# A nanobody against a Rhizoctonia solani inhibitor I9 domain

The starting design is a 112-residue nanobody that meets its target, an inhibitor I9 domain-containing protein from Rhizoctonia solani, with all three CDR loops and a little framework. Every structure here is a prediction, and every verdict on binding is computed from those structures, not measured.

Target sequence: MARPPQATPTNLAAFIPCLSGTGIPNSYLVKLKASANLDQHLVSVQAQYHNDSPPFVLQYKFNPDLINGYSASMGQSVLKRLQKRSDVEAIYQTCK

Starting nanobody, numbered sequentially along the chain: EVQLVESGGGLVQAGGSLRLSCVASGITDGLLFMAWYRQPPGNERDWVATIDVSGTKYADSVKGRFTVSRDNAKNTLYLQMNSLEPEDTATYYCWDLLRFIWGQGTLVTVSS

Backbone model:
Amino acid sequence: MARPPQATPTNLAAFIPCLSGTGIPNSYLVKLKASANLDQHLVSVQAQYHNDSPPFVLQYKFNPDLINGYSASMGQSVLKRLQKRSDVEAIYQTCK
Amino acid sequence: EVQLVESGGGLVQAGGSLRLSCVASGITDGLLFMAWYRQPPGNERDWVATIDVSGTKYADSVKGRFTVSRDNAKNTLYLQMNSLEPEDTATYYCWDLLRFIWGQGTLVTVSS
Repeated sequence: MARPPQATPTNLAAFIPCLSGTGIPNSYLVKLKASANLDQHLVSVQAQYHNDSPPFVLQYKFNPDLINGYSASMGQSVLKRLQKRSDVEAIYQTCK
Repeated sequence: EVQLVESGGGLVQAGGSLRLSCVASGITDGLLFMAWYRQPPGNERDWVATIDVSGTKYADSVKGRFTVSRDNAKNTLYLQMNSLEPEDTATYYCWDLLRFIWGQGTLVTVSS
């Protein structure tokens, strides 16, 4: 191919690092878009990324009223793939 | 060490207003993802409001009466409470979702 295919617009969720204090390595809060189904997202992500190193591991599932999202540990490869999912709005690094 | 300290609670007549503050000490990066909770006497903590980088969200019971705001230069989260009702009587807590820490709470008592 002379140039990469022009894919449909992909989501690139914002990544917000821990700016002061100490960021916890491989620990993130993932916020989904309001229209996303948290349970379906988690089933998909856990199935898809269970063999990565470091693996995706759910740490805390928030009440949807508070936030449509969760905290989890994961490696950089999984983080980059989550940022591109259409159902992810933003990812925050968690802090000490 | 990072700490959250709530203040501004007190006794107020029904229909009145209070503004609560939650000051974060030991950080300089602002309050990116915060929530207010309240615990009525003898009950569980209830969610009140959330603020993140994109906006705010409120429990139905406080919508239109309470407003969350923040001043990141002062590392302070605010809860403006208007048209207070006796059912708003509770200890109010702020919660930093990224650090997973709670404040000590500030008591609000609304008398009829």

The binder's Phe33, Trp95, Leu97 and Leu98 cover a hydrophobic patch formed by the target's Leu29, Phe62, Leu66, Ile67 and Tyr92. Around it, CDR1 hydrogen-bonds to the target's Ser20, while Asp52 in CDR2 forms a salt bridge with the target's Lys31. Each trial makes swaps in the working design, the best nanobody so far.

## The CDR2 and CDR3 contacts

What happens with K57R+R99Y+F100R? The variant is predicted to bind worse. The binder's Arg57 and Tyr99 gain hydrogen bonds, but Arg100 gives up the phenylalanine's contact with the target's Tyr60 and Phe62, and the binder's Trp95 and Leu97 also leave Phe62. The new polar contacts seem not to repay the lost packing.

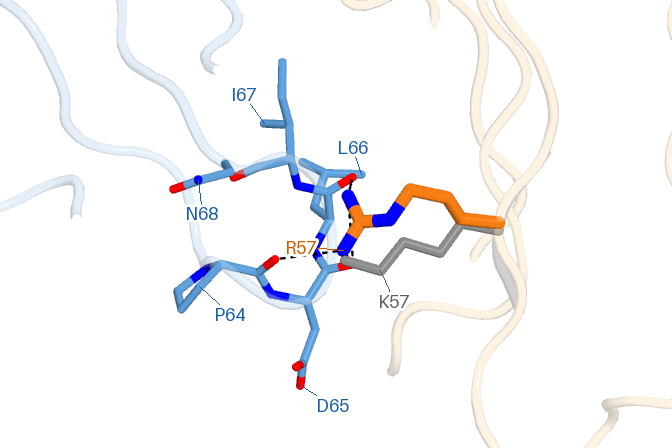
K57R beside the target's Pro64, Asp65 and Leu66, with the old side chain gray, the new one orange and target residues blue. Each close-up shows one of several predicted models, with close polar atoms joined by dashes; the description keeps to bonds found in a majority of the models.

How does T28A+S54N+L98I fare? It is a far poorer predicted binder. Ala28 keeps its backbone bond, but Asn54 loses the target's Lys31. In CDR3, Ile98 loses both the target's Leu29 and a backbone hydrogen bond to Cys95, perhaps because isoleucine branches closer to the main chain.

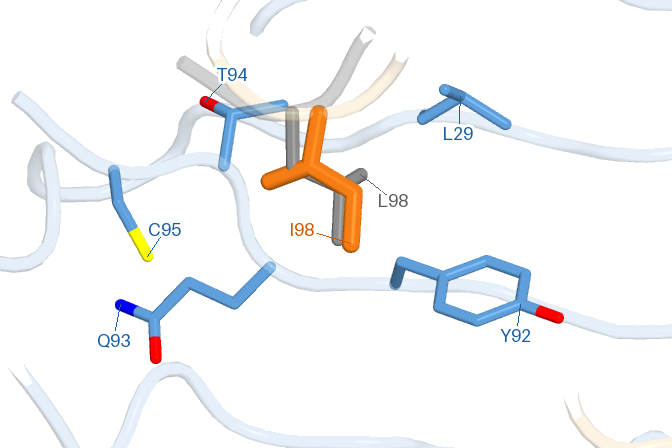
L98I with the target's Leu29, Tyr92 and Cys95.

## CDR1 and the Lys31 patch

What does I27T do alone? This CDR1 swap is predicted to be helpful and enters the working design. Ile27 only grazes the target's Ser20 and Thr27 makes no lasting contact, so the contacts do not explain the gain.

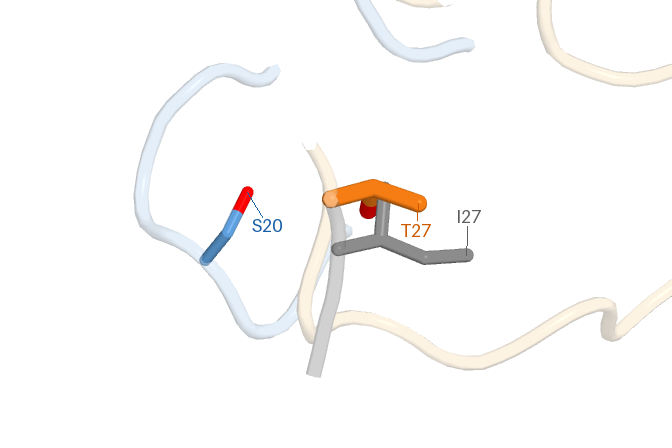
I27T near the target's Ser20.

Where does D52Y+S54K+L98I lead? It is predicted to bind much worse, with no reliable placement on the target. It removes the binder's salt bridge to the target's Lys31 and puts a lysine where serine bonded to that same positive residue. Repulsion is plausible, though Ile98 may share the blame.

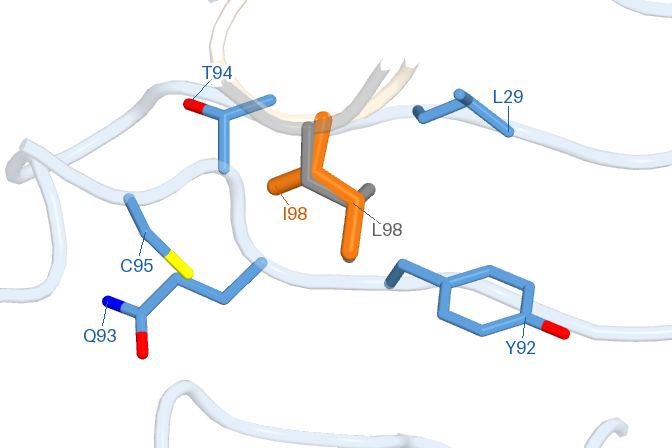
L98I near the target's Leu29, Tyr92 and Cys95, with the variant laid onto the earlier design's pose.

What about D29Y+F33L+D52N? The result is a poorer predicted binder. The binder's Leu33 keeps phenylalanine's hydrophobic partners, but Tyr29 loses the hydrogen bonds to the target's Leu19 and Ser20. Asn52, similar to aspartate in shape but uncharged, hardly reaches the target's Lys31. The polar losses are the likelier cause.

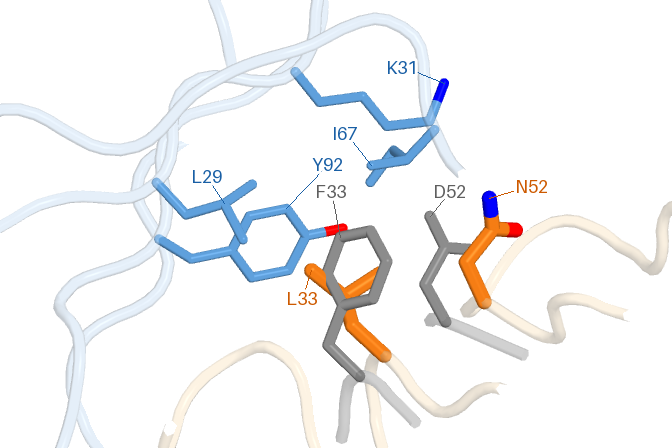
F33L+D52N with the target's Leu29, Lys31, Ile67 and Tyr92.

How does L32F+S54T+F100R compare? It is predicted to bind worse. Phe32 gains the target's Ile16 and Tyr92, and Thr54 bonds to both Lys31 and Glu89. Yet Arg100 leaves the target's Tyr60, and the binder's Trp95 and Leu97 again lose Phe62, suggesting that arginine here unsettles its neighbours.

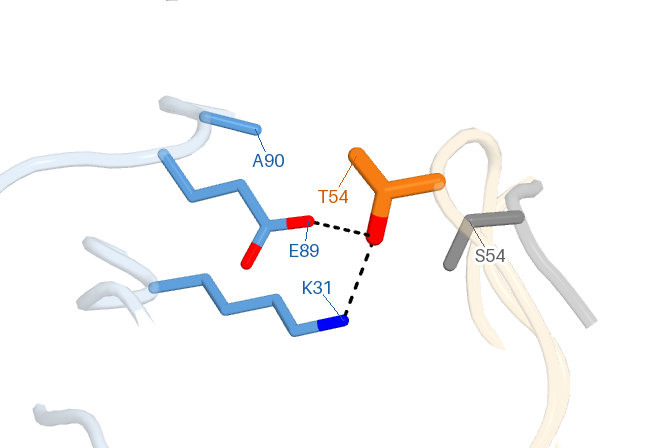
S54T beside the target's Lys31 and Glu89.

What follows from T27I+T28I+L97F? The set is predicted to be very harmful. It undoes the threonine at 27, while Ile28 adds contact with the target's Leu19 and Ser20. Phe97 trades the target's Leu29 for Ile67, and the binder's Trp47 and Thr50 lose Asp65 and Leu66 respectively, as though the ring wedged that loop away.

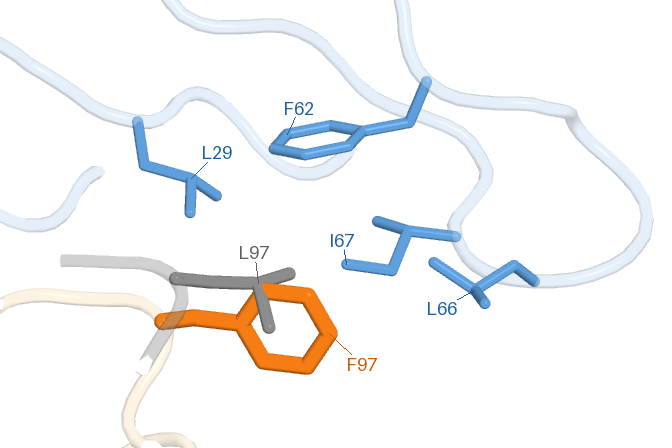
L97F among the target's Leu29, Phe62, Leu66 and Ile67.

And L32K+V53I+F100W? This variant is predicted to bind better and becomes the working design. The binder's Lys32 lies against the target's Ile16 and bonds to the backbone of Pro17. Ile53 reaches Ile16 as well, and adds a backbone hydrogen bond to the target's Tyr92. Trp100 spans the target's Tyr60 and Phe62, where phenylalanine was reaching only Tyr60. Each swap adds contact, so none can take sole credit.

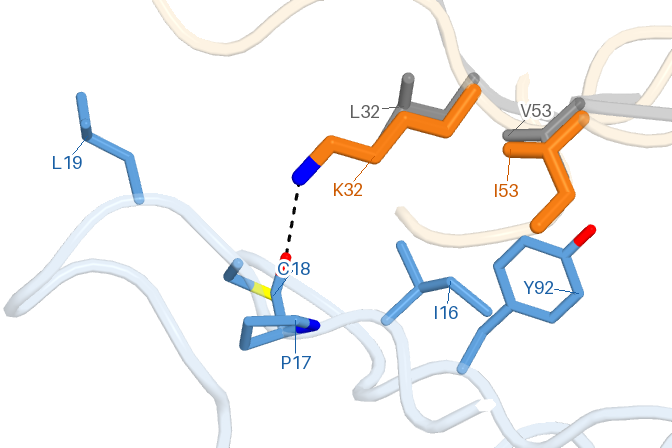
L32K+V53I with the target's Ile16, Pro17 and Tyr92.

## Around the target's Tyr92 and Phe62

What comes of D52I+K57F+W100M? It is a far poorer predicted binder, and no trustworthy complex emerges. The side chains of Ile52 and Phe57 cannot replace the salt bridge to the target's Lys31 or the bonds to its Pro64 and Asp65 backbone. Met100 also takes away the ring beside the target's Tyr60 and Phe62.

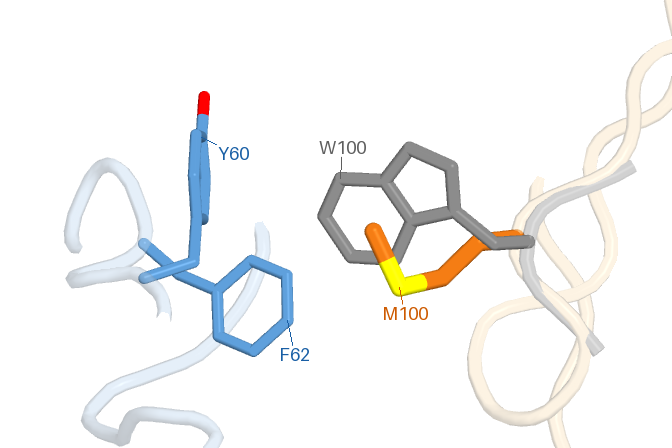
W100M near the target's Tyr60 and Phe62, with the variant laid onto the earlier design's pose.

What does I53F+W95D+L98S do? It is predicted to bind far worse, and its position is uncertain. The binder's Trp95 rested on the target's Leu66, and Leu98 on Leu29 and Tyr92. Small polar replacements probably leave that surface poorly covered, while Phe53 may crowd the target's Ile16.

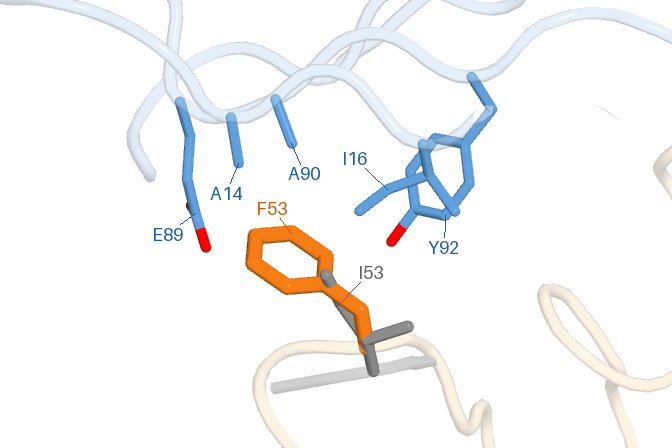
I53F near the target's Ile16 and Tyr92.

How about D52S+I53V+W100R? These swaps are predicted to be very harmful, leaving no dependable binding mode. Val53 worked in the starting design, so suspicion falls on Ser52, which lacks the charge to pair with the target's Lys31, and Arg100, which replaces the ring against Tyr60 and Phe62.

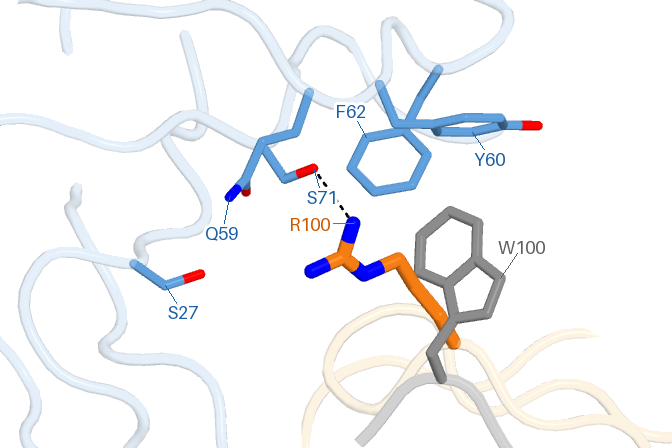
W100R near the target's Tyr60 and Phe62.

What changes with D29P+I53P+L97I? The variant is predicted to bind much worse. Pro29 loses the bond to the target's Leu19 backbone. Pro53, with no backbone NH to donate, loses the bond to the target's Tyr92 along with the Ile16 contact. Ile97 keeps the target's Phe62 and gains Ile67 but lets go of Leu29 and Leu66.

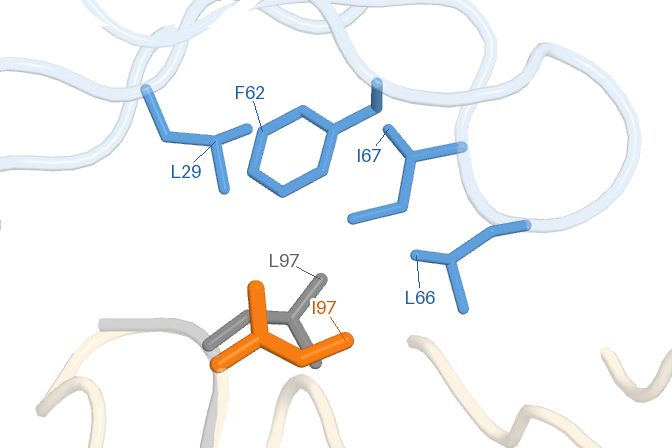
L97I among the target's Leu29, Phe62, Leu66 and Ile67.

Where does F33W+I53M+L98K leave us? With a far poorer predicted binder that cannot be placed reliably. All three original side chains touched the target's Tyr92. Extra bulk at 33 or a charge at 98 could disturb that cluster, but neither is separated from the effect of Met53.

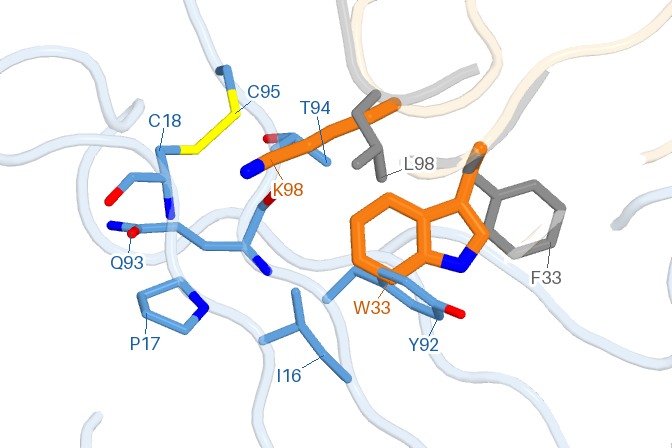
L98K+F33W near the target's Ile16, Tyr92 and Cys95, with the variant laid onto the earlier design's pose.

What about L98F by itself? It is predicted to bind far worse, with no convincing complex, and here one swap is responsible. Leucine fits against the target's Leu29 and Tyr92 while its backbone bonds to Cys95. Phenylalanine is hydrophobic too, so shape probably matters, which also fits the isoleucine variants.

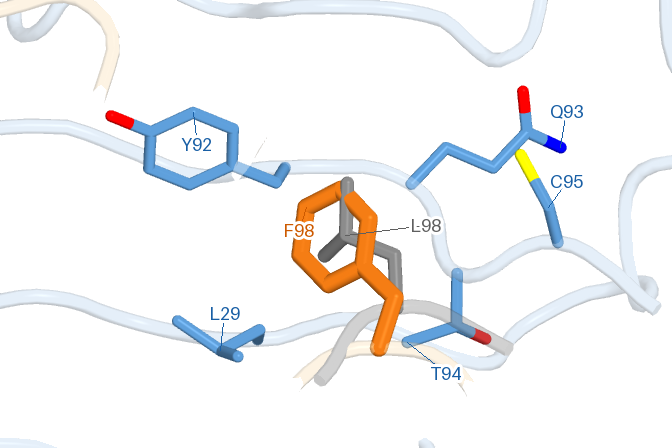
L98F near the target's Leu29, Tyr92 and Cys95.

## The rim and the hydrophobic centre

How does K57N+L97F+R99H turn out? It is predicted to be very harmful. The shorter Asn57 loses the target's Pro64 and Asp65 backbone, and His99 loses Lys96. Phe97 keeps leucine's partners and adds the target's Ile67, yet the binder's Trp47 and Thr50 lose their hold, just as with the earlier Phe97.

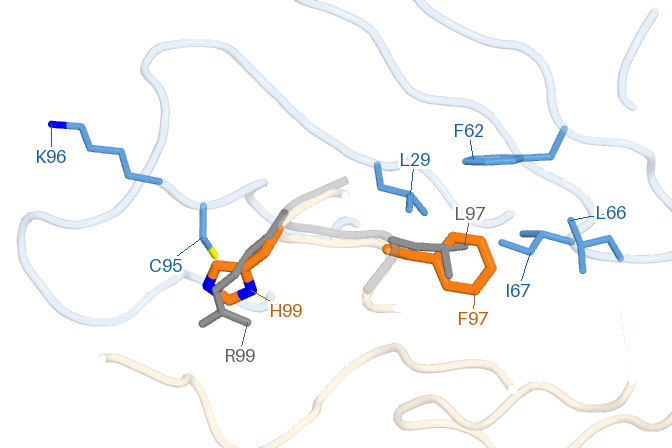
L97F+R99H with the target's Phe62, Leu66, Cys95 and Lys96.

What of D29I+I53D+S54K? It is a much poorer predicted binder. Ile29 touches the target's Leu19 but drops the hydrogen bond, and Asp53 bonds to Tyr92 but abandons Ile16. Lys54 loses serine's bonds to the target's Lys31 and Glu89, possibly through length and charge.

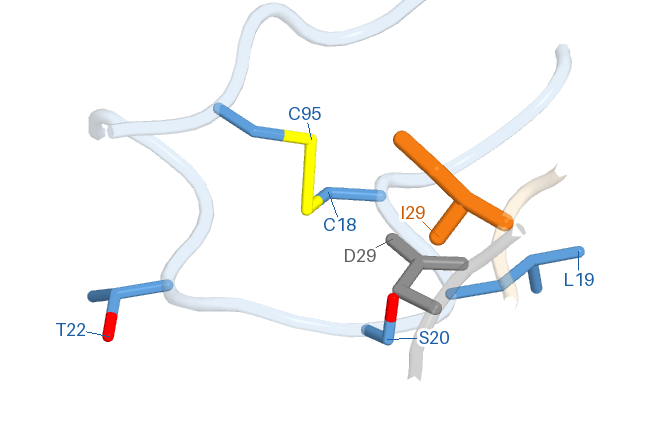
D29I beside the target's Cys18, Leu19 and Ser20.

What does F33E+W95D+R99S bring? It is predicted to bind far worse, without a credible docked arrangement. Acids replace the rings that covered the target's Leu29, Leu66, Ile67 and Tyr92, where burying charge should be costly. Ser99 also removes the long side chain that reached the target's Lys96.

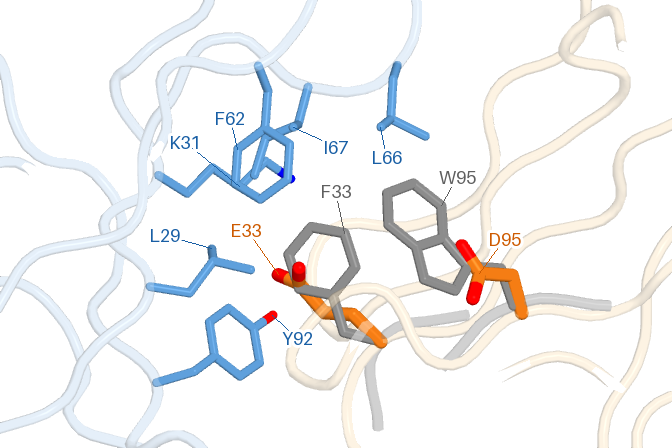
F33E+W95D near the target's Leu29, Leu66, Ile67 and Tyr92, with the variant laid onto the earlier design's pose.

## What the target wants

The best design carries I27T+L32K+V53I+F100W. It is predicted to bind far better than the start, with a confidently modelled interface.

Final sequence: EVQLVESGGGLVQAGGSLRLSCVASGTTDGLKFMAWYRQPPGNERDWVATIDISGTKYADSVKGRFTVSRDNAKNTLYLQMNSLEPEDTATYYCWDLLRWIWGQGTLVTVSS

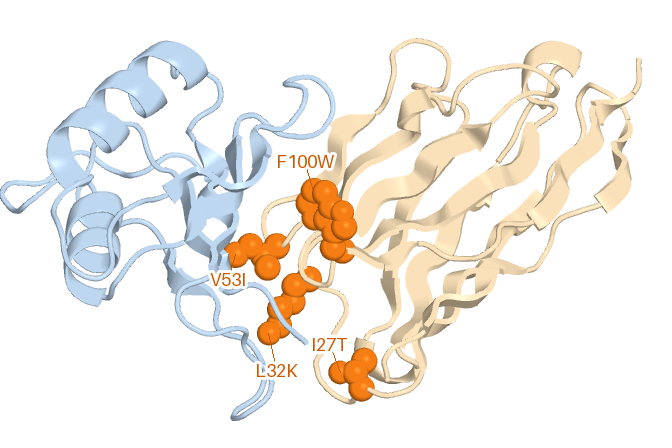
The final complex, with the target pale blue, the binder pale orange and side chains that differ from the start as orange spheres.

The predictions favor a closely fitted hydrophobic centre: the binder's Phe33, Trp95, Leu97 and Leu98 over the target's Leu29, Phe62, Leu66, Ile67 and Tyr92. Beside it, they favor an aromatic ring at binder position 100 for the target's Tyr60 and Phe62, and Lys32 with Ile53 around the target's Ile16.

At the rim, they favor an acid at binder position 52 for the target's Lys31, a small hydroxyl side chain at 54, and Asp29, Thr50, Lys57 and Arg99 bonding to target backbone. Threonine beats isoleucine at 27 without a steady contact.

They disfavor charges in the centre, arginine at 100, loss of the acid at 52, and reshaping either central leucine. Most of these lessons come from combined swaps, and only the gain from I27T and the large loss from L98F are isolated.